Our target was a response regulator receiver domain-containing protein from Balneolaceae: MEVIMAKKIMLVEDDPLLAIVEEKLITKLGYKVVGKAQSGEEALRIISEIDPDIVIMDVQLAGDLDGIETTLQLHEKHQELPVIFLSGDDNAHVLHRAKQAGCIDFLLKPVSLGALSEPLEKAVKTLSSQTNFAA

We began with this antibody Fv: VH: EVQLVQSGAEVKKPGASVKVSCKASGYTFTSSRIHWVRQAPGQGLEWIGYISPRNGKTTYRRKFQGRVTMTADTSTSTVYMELSSLRSEDTAVYYCARIGFVPDWGLKAYWGQGTLVTVSS VL: DVQVTQSPSSLSASVGDRVTITCRSSQSIDSEDYISLLSWYLHKPGKAPQLLIYEASKRVSGVPDRFSGSGSGTDFTLTISSLQPEDFATYYCQQVDIYFWTFGQGTKVEIK

This is the structural model for those sequences.
């Protein structure tokens, strides 16, 4: 019997009802949400404690940092940590900032099961590539 | 401490309008929708709609569409619900409410204290 | 539109009784392309409603163990295992999705 451990997801979303929907979608896809935060500052603190595999990051957050600024800080210490952005806004400026910060994908809210599946699989493949290189 | 503090009781004539305020404190105002719910005497809880303070987007129950307007003022962390063309059936206690996170992955509901609006001749 | 129906509309009970309230939604909360939650509120005159249960069975922190929720799909139950004096109130089930809140008509629990 093979035990395959679900990838650990950090969810950063400041809308509580969207966070519940997103967590349920993530769970239906076979992943485990191990942390949730409403702000970039909270996310940075929690991520250092729980060491997630993938971050799903809302661009607009509570607090002083937005999700893009949070990702920039996150990558100073966790350079290889895959990030998928969620946004209610896909204007060219937001999209440009997100791509410059480095992400697996950028998704428009509210997300569907189908929209979330492929970015998560891509993030998992990115993690596997990192592990093979470290050998 | 999260608090929602509403404006005081109002007495109105039929055909008038009422504007109830809900001042939020203790959390990031733009991070949560504010819902409005009322209870008329002898009746159950009735959802009116919500506003998202982040972008001002609203959703109203169909029966209130055209009579209700919700607005948000981010500089004062206050939402407003205005109900126009008042009828005696609009006599009710009006509540604002928010769903928020607590640290243990849970939800918690926060409600204002309620505002009695009385519509009478 | 989602409709939520409670049963019974009212009941009389004594302290220590087991009380069961049922809730039926016109739309499943568990469908593959629709996600919502089923919640339970307690409401006393002159006080704001109090959330007791969310996601059908999860108690809000600080809510006593005597309150339990169960059910899935369209059929849900709130159980009070041993009614206490402070539990005489009106109870509402609520279906919540990302846009709408839909309350049941309420169940008034009165002292016998």
């Amino acid at each position: 019997m093979e035990v395959i451990m679900a990838k650990k997801i950090m969810l950063v979303e400041d809308d509580p009802l969207l966070a519940i929907v997103e967590e349920k979608l993530i769970t239906k896809l076979g992943y485990k949400v191990v942390g949730k935060a409403q702000s970039g500052e909270e996310a940075l603190r929690i991520i250092s404690e729980i060491d997630p595999d993938i971050v799903i990051m809302d661009v607009q957050l509570a607090g002083d940092l937005d999700g893009i600024e949070t990702t920039l800080q996150l990558h100073e210490k966790h350079q290889e940590l895959p990030v998928i952005f969620l946004s209610g806004d896909d204007n060219a400026h937001v999209l440009h900032r997100a791509k410059q910060a480095g992400c697996i994908d950028f998704l428009l809210k509210p997300v569907s099961l189908g929209a979330l599946s492929e970015p998560l699989e891509k993030a998992v493949k990115t993690l596997s590539s990192q592990t093979n290189f470290a050998a | 401490e999260v608090q929602l503090v509403q404006s005081g009781a109002e007495v109105k004539k039929p055909g008038a309008s009422v504007k109830v305020s809900c001042k939020a404190s203790g959390y990031t105002f733009t991070s949560s929708r504010i819902h409005w719910v009322r209870q008329a005497p002898g009746q159950g809880l009735e959802w009116i709609g919500y506003i998202s303070p982040r972008n001002g987007k609203t959703t109203y129950r169909r029966k209130f569409q055209g009579r209700v307007t919700m607005t948000a003022d981010t500089s004062t962390s206050t939402v407003y619900m205005e109900l126009s063309s008042l009828r005696s059936e609009d006599t009710a206690v009006y509540y604002c409410a928010r769903i928020g996170f607590v640290p243990d992955w849970g939800l918690k509901a926060y409600w204002g204290q309620g505002t009695l609006v009385t519509v009478s001749s | 539109d989602v409709q939520v129906t409670q049963s019974p509309s009212s009941l009389s009970a004594s302290v220590g009784d087991r009380v069961t309230i049922t809730c039926r939604s016109s739309q499943s909360i568990d469908s593959e392309d629709y996600i919502s939650l089923l919640s339970w509120y307690l409401h006393k005159p002159g006080k704001a409603p109090q959330l007791l249960i969310y996601e059908a069975s999860k108690r809000v922190s600080g809510v006593p163990d005597r309150f339990s929720g169960s059910g899935s799909g369209t059929d849900f139950t709130l159980t009070i295992s041993s009614l206490q004096p402070e539990d005489f109130a009106t109870y509402y089930c609520q279906q919540v999705d990302i846009y709408f809140w839909t309350f049941g008509q309420g169940t008034k629990v009165e002292i016998k």

The site centred on a helical stretch of the target, where P16, L17, L18, I20 and V21 formed a hydrophobic patch, with acidic D14 and D15 at one end and basic K24 and K28 at the other. Numbering is sequential along each chain. Binder residues are marked heavy or light, and all others are the target's.

Nothing here was measured: the structures were predicted, and each change's effect was inferred from a model's assessment of the interface.

## Candidate 1

We opened with heavy I99→F / light I98→V. Heavy I99 only grazed P16, while light I98 rested against L18, V21 and P110.

The result was a large predicted gain, and this became the incumbent, the design to beat. Both new residues kept the old partners. Elsewhere, light L37 reached L17 and heavy R33 lost its salt bridge to D15. These contacts hardly explained the gain, and neither change could take sole credit.

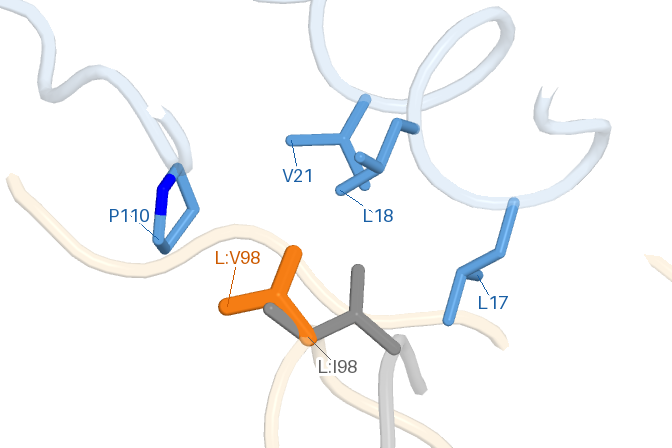
Light I98→V beside L17, L18, V21 and P110, with the old side chain gray, the new one orange and target residues blue. The close-ups each come from a single predicted structure, whose polar contacts are dashed; the text follows the consensus of the predictions, so the two can differ.

## Candidate 2

Light E55→D shortened a CDR-L2 glutamate that lay against I20 and K24 and formed a salt bridge with the lysine.

The change was predicted to be neutral, so the incumbent stayed. Aspartate kept the bridge but gave up the packing, suggesting that charge mattered more than length here.

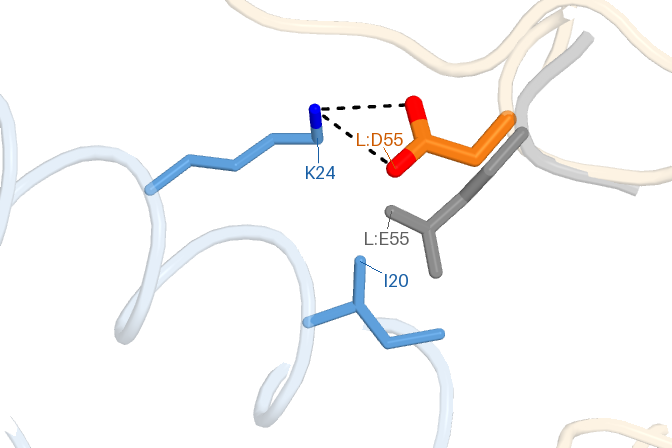
Light E55→D with target I20 and K24.

## Candidate 3

Next came heavy R54→Q / G100→Y. The arginine, in CDR-H2, paired with D14 and leaned on Q60; the glycine, in CDR-H3, just brushed P16.

By the model, this candidate was less likely to bind. The pose shifted, the glutamine only skimmed L61 and D66, and the tyrosine met Q38 while heavy F101 left P16 and A19. Either the lost charge pair or the added bulk could have been responsible.

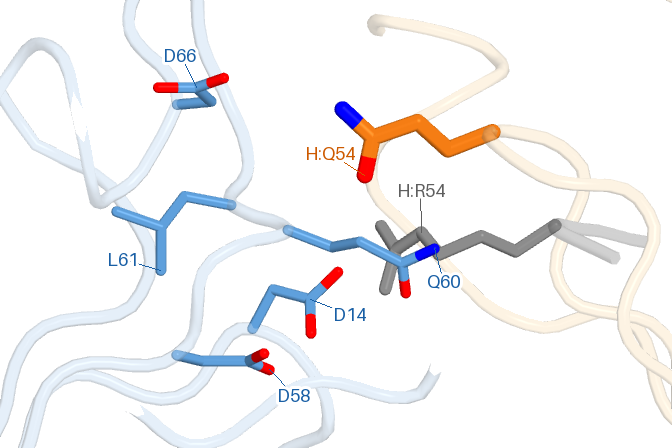
Heavy R54→Q with target D14, D58, Q60, L61 and D66.

## Candidate 4

Here we had heavy F101→L / heavy V102→T / light E32→T. Heavy F101 covered P16, A19 and Q38, heavy V102 had no lasting partner, and light E32 grazed L113.

Together they were predicted to stabilize the complex, and all three entered the incumbent. The leucine kept P16 and Q38 and traded A19 for I20, while neither threonine held the target. Heavy S31 gained a hydrogen bond to D14, and heavy S32 settled against P16. Perhaps the smaller leucine let the heavy chain sit more snugly, though it was never tested alone.

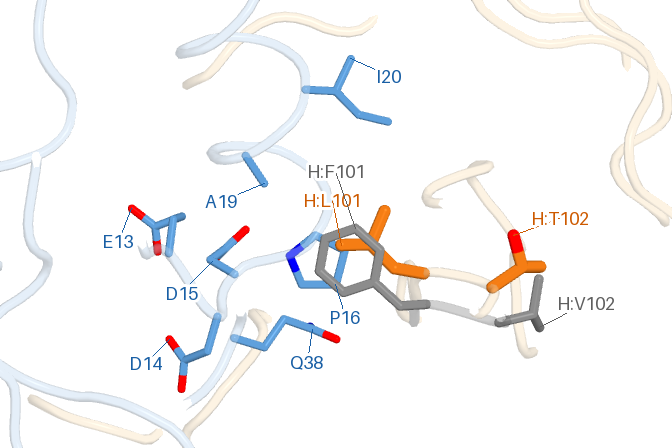
Heavy F101→L / V102→T near target D14, P16, A19, I20 and Q38.

## Candidate 5

Heavy R33→Y / F99→I replaced an arginine at the fringe of D15, L17 and L18, and a phenylalanine resting on L17.

The pair was predicted to be strongly deleterious. Isoleucine still reached L17, and tyrosine brushed D15. But three recently gained heavy-chain contacts disappeared: heavy S31 with D14, heavy S32 with P16, and heavy L101 with I20. The phenyl ring may have braced these loops, although the other change could also have disturbed them.

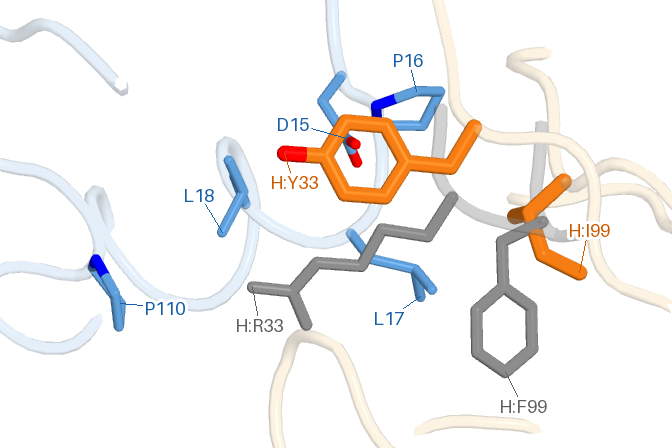
Heavy R33→Y / F99→I with target D15, P16, L17, L18 and P110.

## Candidate 6

In heavy S31→D / N55→R / F99→Y, the outgoing serine was hydrogen-bonded to D14, the asparagine skimmed G88, and the phenylalanine lay on L17.

A large predicted loss followed. The aspartate sat against A62, the arginine against Q60, and the tyrosine against P16 and L17, while heavy R54 lost its bridge to D14. Repulsion between the new aspartate and D14 was a plausible cause, but it was not isolated.

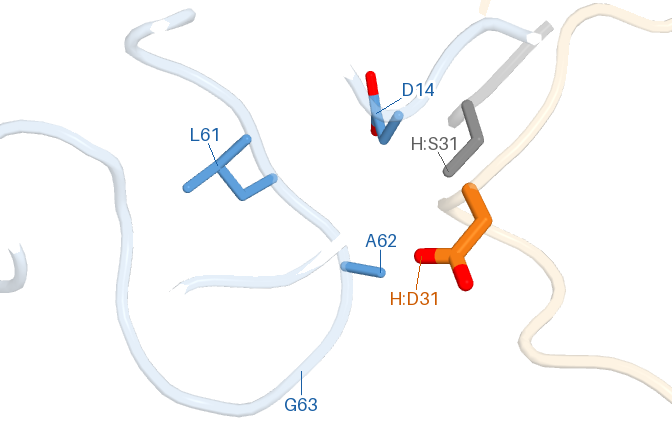
Heavy S31→D with target D14, L61, A62 and G63.

## Candidate 7

Heavy R54→N changed only the arginine that engaged D14 and Q60.

This was expected to be a weaker binder. Asparagine scarcely reached Q60, and the same three contacts vanished as in candidate 5. A short, neutral amide apparently could not stand in for the charge pair, even with heavy R33 now bridging to D15.

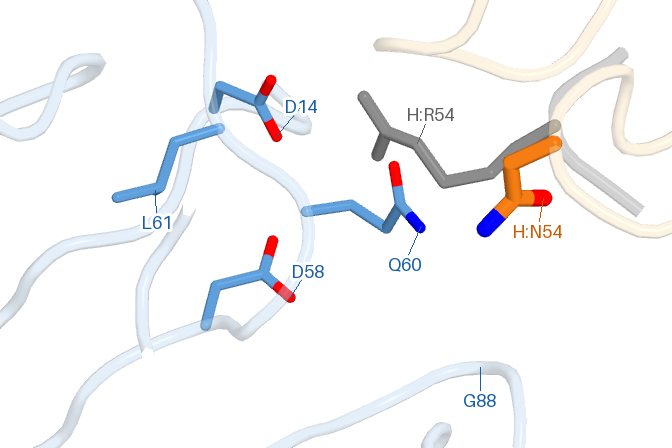
Heavy R54→N with target D14, D58, Q60, L61 and G88.

## Candidate 8

Heavy R54→S / light V98→E altered that same partner of D14 and Q60, along with the valine nestled among L18, V21 and P110.

The model made this one far less likely to bind. Serine lost the salt bridge. Glutamate kept L18 and P110 and hydrogen-bonded to the V111 backbone, but let go of V21. Placing a charge among hydrophobic residues probably added to the cost of removing the arginine.

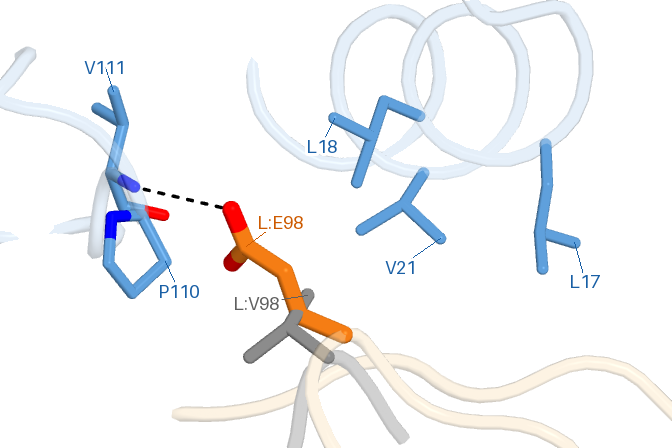
Light V98→E with target L17, L18, V21, P110 and V111.

## Candidate 9

Heavy F99→I / light T32→E / light V98→I restored three starting residues. The phenylalanine had touched L17, the threonine nothing consistently, and the valine L18, V21 and P110.

The combination was predicted to destabilize the complex greatly. Both isoleucines retained those partners and the glutamate grazed K28 and L113, yet the three heavy-chain contacts with D14, P16 and I20 went again. Taken with candidate 1, this suggested that shape at heavy 99, light 98 or both influenced how the antibody sat.

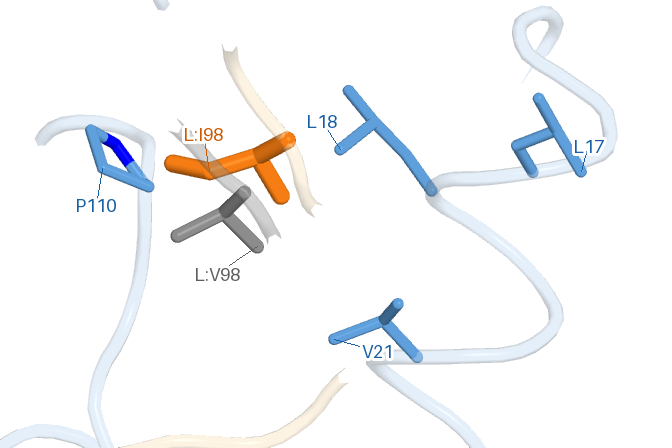
Light V98→I with target L17, L18, V21 and P110.

## Candidate 10

Then came heavy N55→M / heavy L101→I / light D33→S. The asparagine lay at the edge of G88, and the leucine covered P16, I20 and Q38. The aspartate rested on S112 and shared a backbone-to-backbone hydrogen bond with L113.

The predicted loss was large. The model could not place the antibody with confidence, so there were no new contacts to interpret and no way to assign blame.

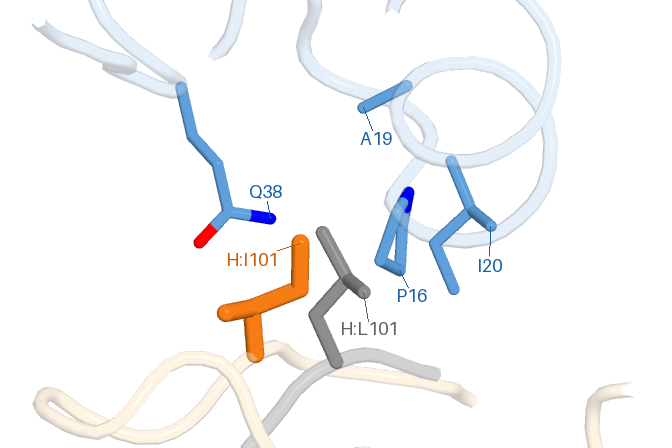
Heavy L101→I with target P16, A19, I20 and Q38.

## Candidate 11

Heavy L101→M / light Y99→G exchanged the leucine over P16, I20 and Q38, and a CDR-L3 tyrosine lying against P110.

These changes were predicted to be deleterious. Methionine held P16 and Q38 but missed I20, glycine made no stable contact, and light V96 came off L17. Thinner hydrophobic packing seemed the likely reason.

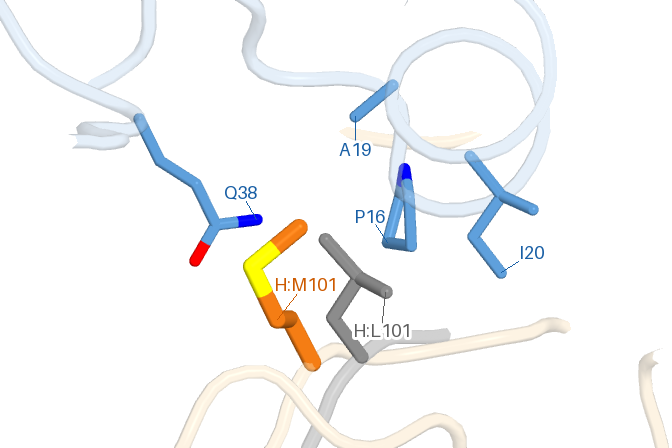
Heavy L101→M with target P16, A19, I20 and Q38.

## Candidate 12

Light E55→D returned, now on the incumbent from candidate 4, where the glutamate touched I20 and paired with K24.

It was predicted to be beneficial, and was carried forward. Aspartate left I20, kept the salt bridge and also packed against K24. The shorter acid may have fitted the lysine better in this background. The same change had been neutral earlier, so its predicted value seemed to depend on context.

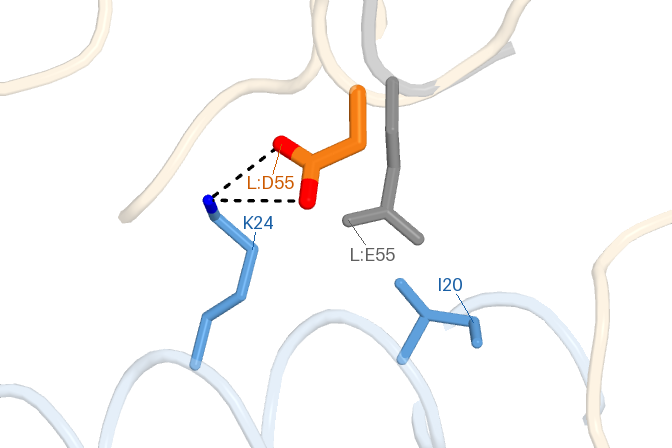
Light E55→D beside target I20 and K24.

## Candidate 13

Heavy R54→H put a ring in place of the arginine spanning D14 and Q60.

Against the new incumbent, that was a predicted loss. Histidine preserved the Q60 contact but made no salt bridge, and heavy S31 lost its hydrogen bond to D14. Being shorter and mostly uncharged, histidine probably fell short for the same reason as asparagine.

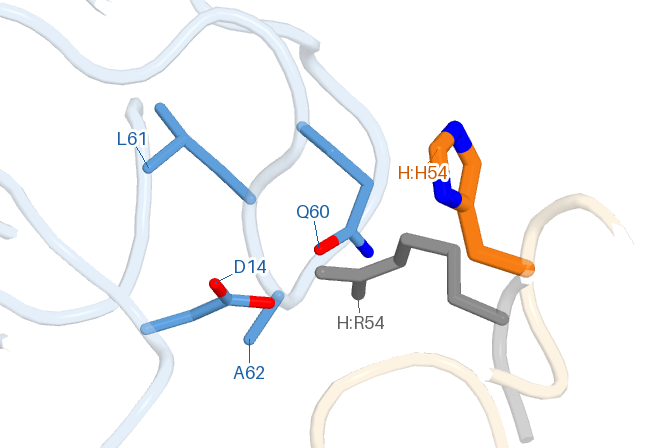
Heavy R54→H with target D14, Q60, L61 and A62.

## Candidate 14

Light Y99→G, this time alone, removed the ring that lay on P110.

The model judged binding less likely. Glycine found no steady partner, and neighbouring light V98 lost L18 and V21. Aromatic rings pack well against proline, and a flexible glycine may also have loosened the loop.

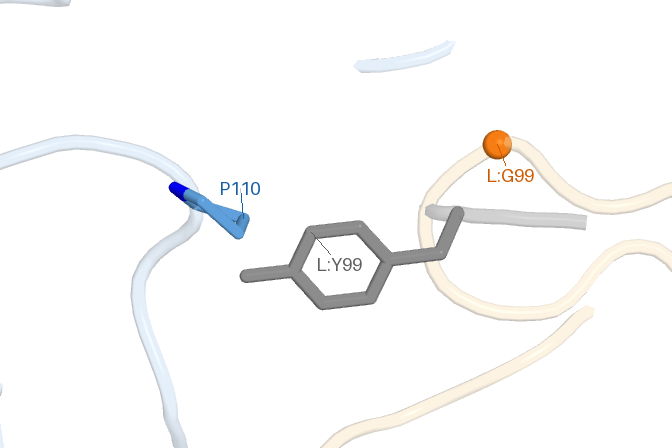
Light Y99→G with target P110.

## Candidate 15

Light Y34→D replaced a CDR-L1 tyrosine stretched across P110, V111 and S112.

This candidate was expected to be a much weaker binder. Aspartate held none of those residues, and a new bridge from heavy R33 to D15 did not compensate. That target loop probably needed a broad packing surface, which a small acid could not offer.

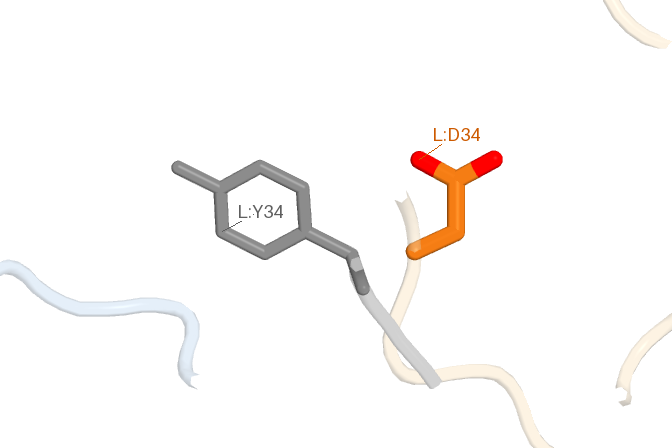
Light Y34→D, with the old binder laid onto the new pose and no target residue near enough to draw.

## What the predictions favored

The best design was candidate 12, carrying heavy I99→F / F101→L / V102→T and light E32→T / E55→D / I98→V. It had a confidently modelled interface and was a large predicted gain over the start.

Here was its sequence: VH: EVQLVQSGAEVKKPGASVKVSCKASGYTFTSSRIHWVRQAPGQGLEWIGYISPRNGKTTYRRKFQGRVTMTADTSTSTVYMELSSLRSEDTAVYYCARFGLTPDWGLKAYWGQGTLVTVSS VL: DVQVTQSPSSLSASVGDRVTITCRSSQSIDSTDYISLLSWYLHKPGKAPQLLIYDASKRVSGVPDRFSGSGSGTDFTLTISSLQPEDFATYYCQQVDVYFWTFGQGTKVEIK

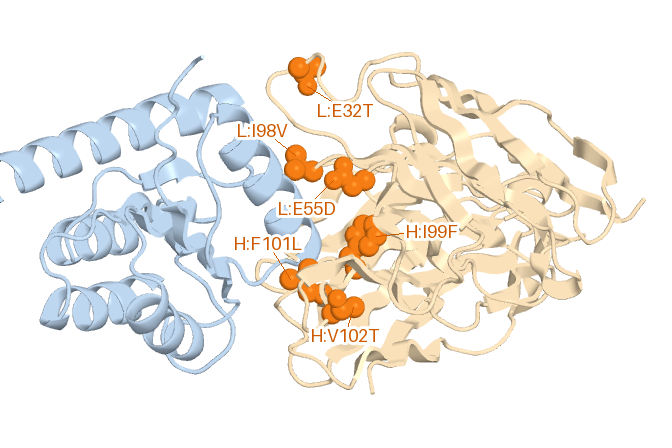
The final complex, with the target pale blue, the binder pale orange and side chains that differ from the start as orange spheres.

The predictions favored hydrophobic cover for the target's helix: phenylalanine at heavy 99 against L17, leucine at heavy 101 against P16 and I20, and valine at light 98 against L18 and V21, though each arrived with other changes. Heavy W105 and L107 and light I35, L37 and V96 added packing but were never varied. Along the target loop beginning at P110, the model preferred tyrosines at light 34 and 99.

At the edges, it favored complementary polar groups: a long, positive arginine at heavy 54 and a small hydrogen-bonding serine at heavy 31 for D14, and an acid at light 55, preferably aspartate in this background, for K24.

Predicted losses accompanied replacing that arginine, stripping the ring from heavy 99, light 34 or light 99, and bringing an acid beside D14 or into the patch around L18. A salt bridge to D15 appeared in several losing candidates, so the predictions argued against trading those other contacts for it.